# Editing a nanobody against a molybdopterin synthase sulfur carrier subunit

The target is the molybdopterin synthase sulfur carrier subunit from unclassified Candidatus Aminicenantes.

Target sequence: MTKVKVKLFGPFRDLFGGRELEFELPAEVRLRDLLRRLCDTSEREKQVFAGQEVLQPHVIIMKNGIPVPRPGGLETPLQDGDIIAIFPFLGGG

Starting nanobody: QLQLVESGGGLVQAGGSMRLSCAASRNIRYYVTGWHRQAPGKQRELVAKIFDDRIYYADSVKGRFTISRDNTKNTVYLQMNSLKVEDTAVYYCAASDLMEEETYWGQGTQVTVSS

The predicted pose of the binder on its target:
């Protein structure tokens, strides 16, 4: 089993109902598998995905402090103890 | 508490170039950083912002201004080319901490473009 922690920021806290969630996943899963588990309603899905297999442009996802690539990031493999953080591309001065 | 210090402003003739720098007091790797400007009597407006491979430019500066960031120096740059009188403003560096959702502002640097 692969245990992953998800940290949520900004509007994602209200959308997903918390600042931090934990998931137990099968071995050899990808970021897409985690996000499918996380986005279990149409509203959650619409706020994170811009279409099939494409993240909304304003969604920033980091694995262990490193941003995932925007094309291909969903293929990012997950390992036990990984920390996934989801941020909006907002502010910036 | 993140501190931002702008430099590089001043007087320049229309058509000229200028590079602004914004030095941060801490690592800015996890910040969305950018530049805003405020001309006299106008509201502050976003000029450009950058995070990782994500860059935004206001339509009024697209093609003329380039934002960049050097995380090893904790510095954000704004290269301003083909300057117009309409670019005259106080330019502010800003950084938003994604984890805390707080925005930090510099004191601003005056850019004056003369005809």

All structures and binding effects here are model predictions, so experiments might show something different.

## CDR2 and the flanking loops

The first step combines R54W, L98W and E101T (numbering is sequential along each chain). The binder's Arg54, in CDR2, hydrogen-bonds to the backbone of target Val59 and lies against target Ile60, Arg70 and Phe89. In CDR3, Leu98 touches target Phe87, and Glu101 hydrogen-bonds to the backbone of target Gly10. The predicted outcome is a large loss of binding, so the starting design remains the running best. The variant has no reliable pose. Removing two hydrogen-bonding side chains may matter, but no single edit can be blamed.

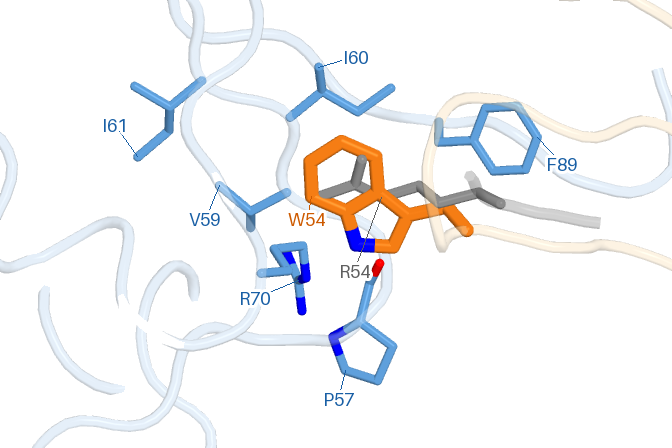
R54W beside target Val59, Ile60, Arg70 and Phe89, with the old side chain gray, the new one orange and target residues blue. These views use one predicted model apiece and draw its polar contacts as dashes; the discussion ignores those that don't recur across predictions.

Next come R29K, F51S and A95E. The binder's Phe51 sits against target Ile60, Met62 and Phe89, while its Arg29 only grazes target Gly65 and Ile66, and its Ala95 brushes target Gly93. Once these edits are made, the binder is expected to grip far more loosely than the running best. It cannot be placed with confidence, and I suspect the loss of the ring from that hydrophobic patch, though the edits are confounded.

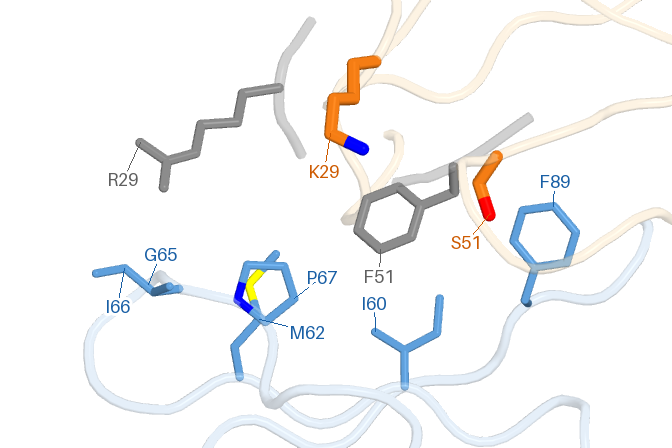
F51S and R29K with target Ile60, Met62, Gly65, Ile66 and Phe89.

D52R reverses the charge of a CDR2 residue resting on target Pro67. The computed verdict is inconsequential, and the edit is dropped. The binder's Arg52 still touches that proline, while contacts shuffle elsewhere. Proline has no charge to complement, which may explain the indifference.

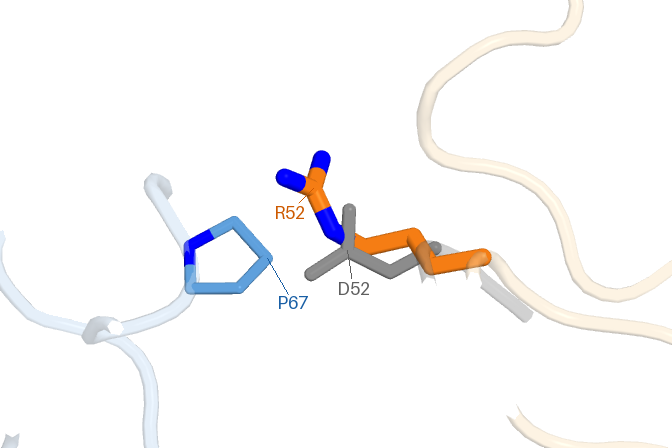
D52R next to target Pro67.

## Around target Phe89 and Phe87

K49W replaces the binder's Lys49, which lies against Phe89 in the target's C-terminal tail. The modelled interface is likely worse than that of the running best. No convincing pose emerges, possibly because a rigid indole fits poorly where a slim, flexible lysine lies.

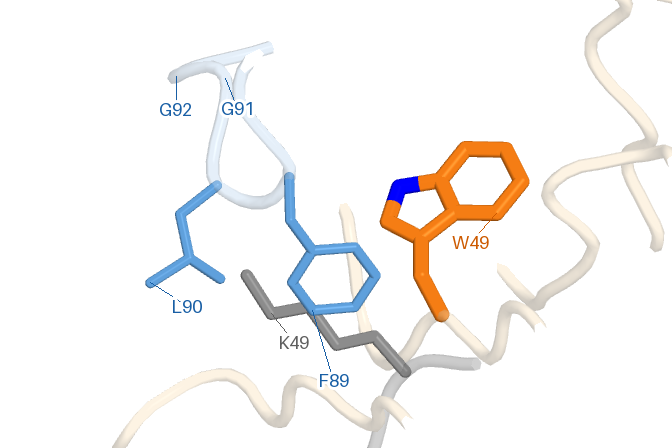
K49W beside target Phe89, Leu90, Gly91 and Gly92.

F51K changes only the binder ring that meets target Ile60, Met62 and Phe89. Predicted affinity, with the running best as reference, drops sharply. The variant has no dependable placement, but burying a charge among three greasy side chains would plausibly be costly.

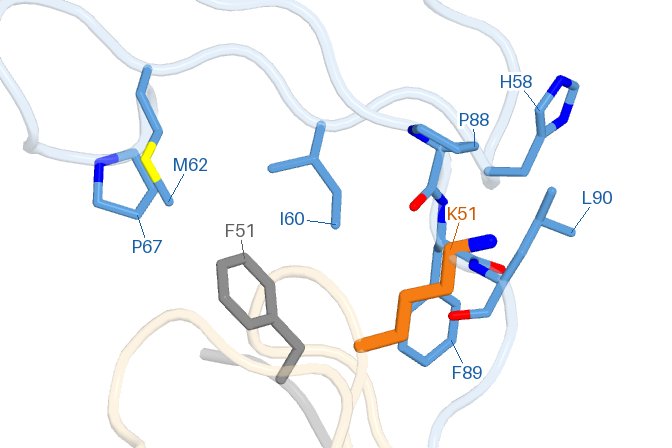
F51K laid onto the earlier design's pose, among target Ile60, Met62 and Phe89.

V32T puts a hydroxyl on a CDR1 side chain that touches target Phe89. The outcome is no real change in predicted binding, so valine stays. The binder's Thr32 keeps the contact, probably because threonine has nearly the same branched shape.

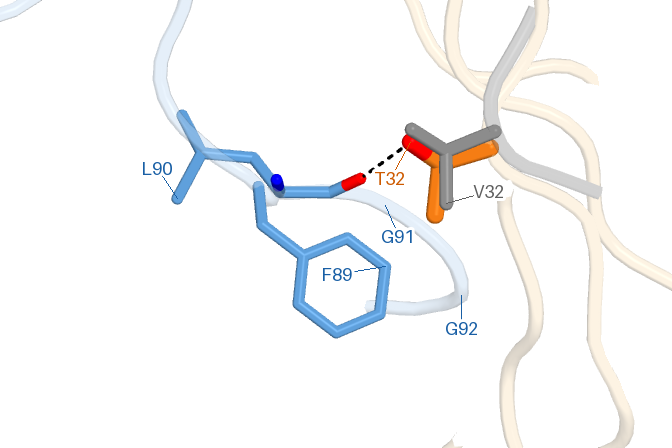
V32T near target Phe89, Leu90 and Gly91.

R54D puts an acid in place of the binder arginine that bonds to the backbone of target Val59 and sits close to the like-charged target Arg70. With this edit, the binder is predicted to hold on more loosely than the running best. No trustworthy pose results. Charge reversal looks attractive on paper, but aspartate is short and its side chain cannot donate that hydrogen bond, which may outweigh any relief from repulsion.

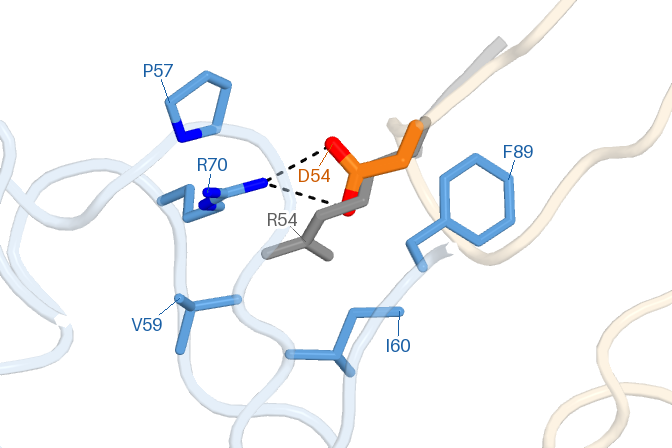
R54D with target Val59, Ile60, Arg70 and Phe89.

L98R alters the CDR3 leucine resting on Phe87, in a target strand. The verdict on modelled binding is neutral, and leucine stays. The binder's Arg98 still meets the ring, perhaps using its aliphatic stem as a stand-in for leucine.

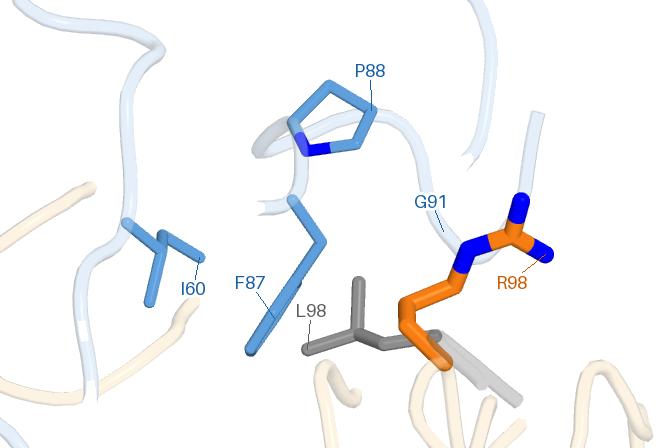
L98R near target Ile60 and Phe87.

K49F returns to the binder lysine alongside target Phe89. This interface is predicted to be far worse than that of the running best, and its geometry is uncertain. Both aromatic replacements fare badly, suggesting that lysine's flexibility or its amine matters more than ring stacking.

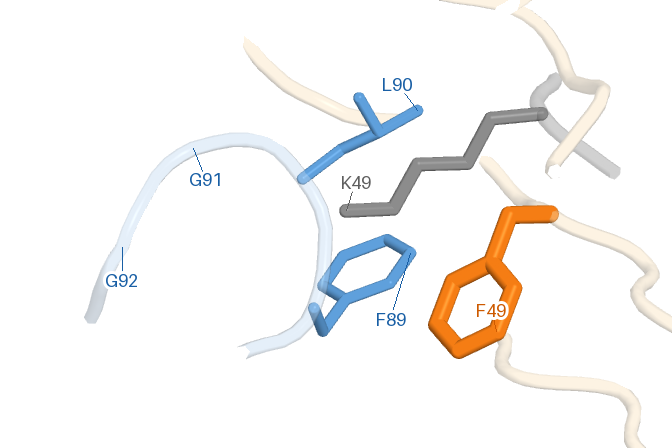
K49F beside target Phe89, Leu90 and Gly91.

F51P puts proline where the binder's phenylalanine contacts target Ile60, Met62 and Phe89. Computed affinity falls steeply against the running best, which is still the starting design. Again there is no credible pose. Proline may distort the backbone, but the simplest reading is that, like serine and lysine, it cannot replace the ring's broad hydrophobic surface.

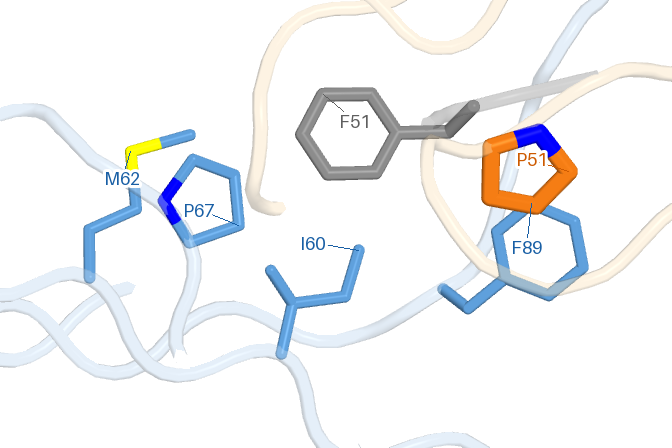
F51P laid onto the earlier design's pose, with target Ile60, Met62, Pro67 and Phe89.

## The edge at target Arg70

D53E adds one methylene to a CDR2 aspartate that only just reaches target Arg70. The predicted outcome is a large gain in binding, and this becomes the running best. The binder's Glu53 forms a salt bridge with that arginine, presumably thanks to the extra reach. Other contacts shift too: the binder's Lys49 gains a hydrogen bond to the backbone of target Leu90, and its Leu46 meets target Gly92.

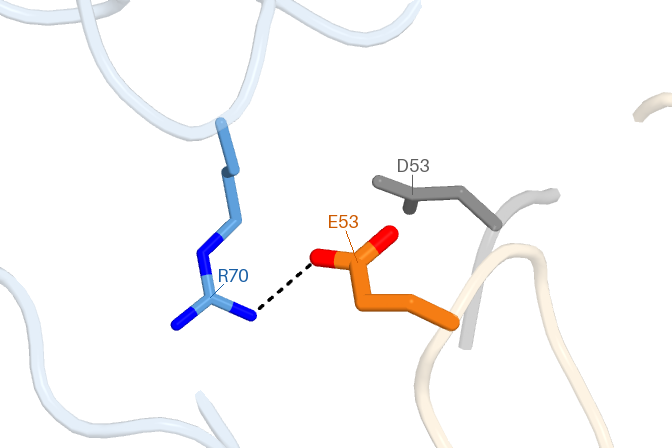
D53E next to target Arg70.

## CDR3, its neighbours and the target's strands

With Glu53 in place, L98M changes a binder leucine that now touches target Ile60 and Phe87. The binder is then expected to grip much more loosely than the running best. Its Met98 keeps only target Phe87, while its Val32 loses target Phe89 and its Met99 loses target Phe87. A branched side chain may support this packing better, although unbranched arginine is tolerated in the starting design, so the explanation is incomplete.

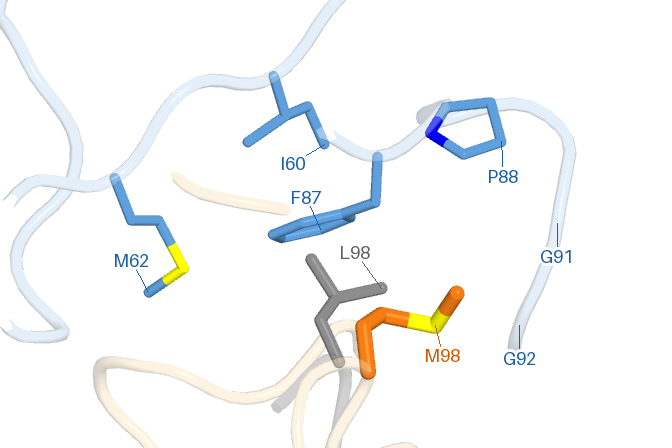
L98M among target Ile60, Met62 and Phe87.

M99I edits the adjacent binder methionine, which spans target Met62, Ala85 and Phe87. The computed verdict is strongly detrimental. The binder's Ile99 retains only target Phe87, and its Tyr56 comes away from target Phe89. Isoleucine is also hydrophobic, so the trouble is probably a shape that misses target Met62 and Ala85.

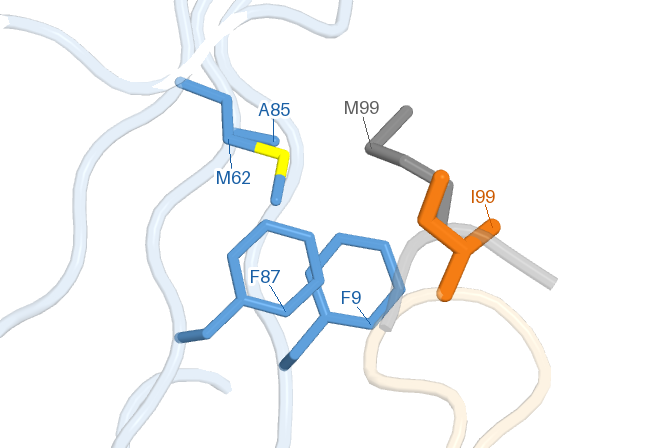
M99I with target Phe9, Met62, Ala85 and Phe87.

The next step combines Y30W, L98V and E100R. The binder's Tyr30, in CDR1, touches target Pro67, its Leu98 touches target Ile60 and Phe87, and its Glu100 has no lasting partner on the target. The modelled interface is likely better than that of the running best, and all three edits carry forward. The binder's Trp30 covers target Ile66 and Pro67, its Val98 meets target Phe9 and Phe87, and its Arg100 makes no steady contact. Its Glu101 also gains a salt bridge to target Arg19. A broader ring on the target loop and a compact side chain against the strands may both help, but their contributions cannot be separated.

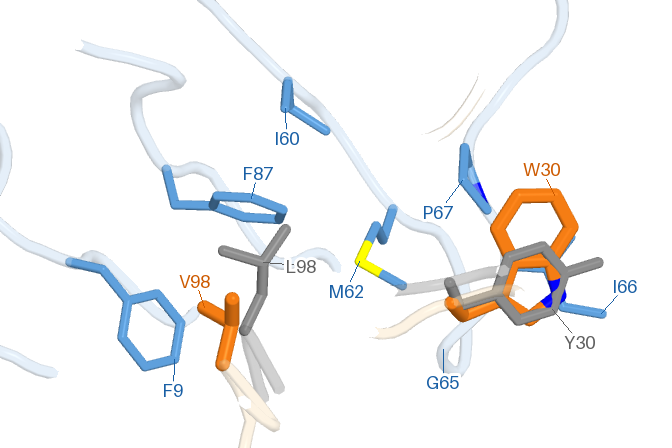
Y30W and L98V with target Phe9, Ile60, Ile66, Pro67 and Phe87.

V32A, R54Q and Y56H follow together. The binder's Val32 now only skims target Phe87 and Phe89, its Arg54 bonds to the backbones of target Pro57 and Val59, and its Tyr56 lies on target Phe89 and Gly91. Predicted affinity decreases greatly relative to the running best. No pose is well supported. All three edits shrink side chains around target Phe89, and glutamine may fall short of arginine's backbone partners, so several causes are possible.

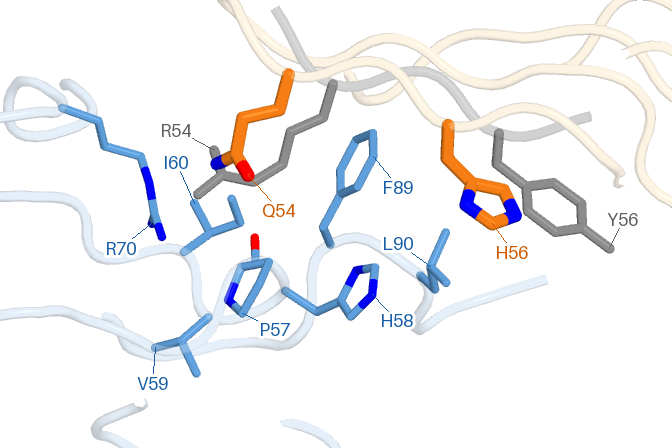
R54Q and Y56H near target Pro57, Val59, Arg70 and Phe89.

M99P replaces the binder methionine, which by now rests on target Ile83 and Ala85. The outcome is a predicted gain in binding, and the edit is kept. The binder's Pro99 nestles against target Met62 and Ala85, and its backbone hydrogen-bonds to target Lys7. Proline may hold CDR3 in a suitable shape while making the contacts that isoleucine misses, though those two edits are made in different backgrounds.

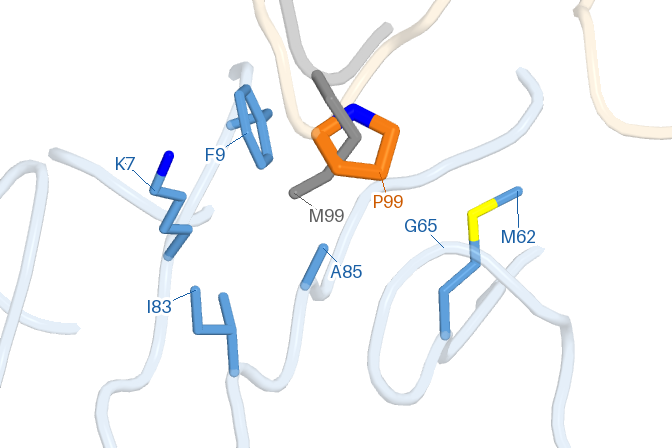
M99P with target Lys7, Met62, Ile83 and Ala85.

## The whole interface

The overall best design carries Y30W, D53E, L98V, M99P and E100R. It is predicted to bind far better than the start, with a confidently modelled interface.

Final sequence: QLQLVESGGGLVQAGGSMRLSCAASRNIRWYVTGWHRQAPGKQRELVAKIFDERIYYADSVKGRFTISRDNTKNTVYLQMNSLKVEDTAVYYCAASDVPREETYWGQGTQVTVSS

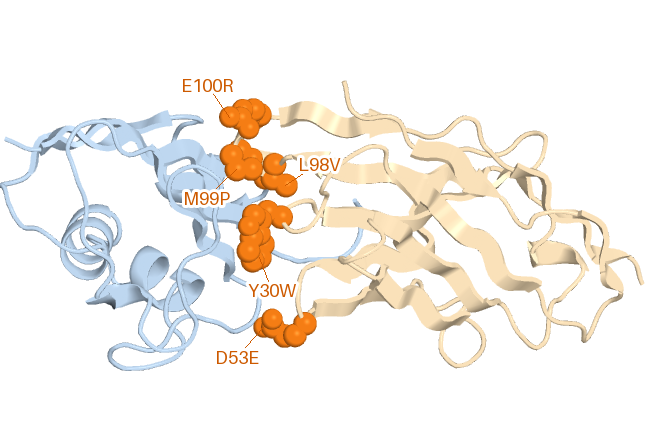
The whole final complex, with the target pale blue, the binder pale orange and side chains that differ from the start as orange spheres.

The predictions favor a CDR2 that surrounds target Phe89. That means an aromatic Phe51 also covering target Ile60 and Met62, Tyr56 against the target's tail, and long hydrogen-bond donors, Lys49 and Arg54, reaching the target backbone. They prefer glutamate to aspartate at binder position 53, although its salt bridge is not among the final design's main contacts.

Around that core, the favored binder has a broad Trp30 on target Ile66 and Pro67, compact Val98 and Pro99 on the strands, and an acidic Glu101 pairing with target Arg13 and Arg19. In the binder, the predictions argue against removing the ring at 51, aromatics at 49, aspartate at 54, and even the conservative-looking methionine at 98 and isoleucine at 99.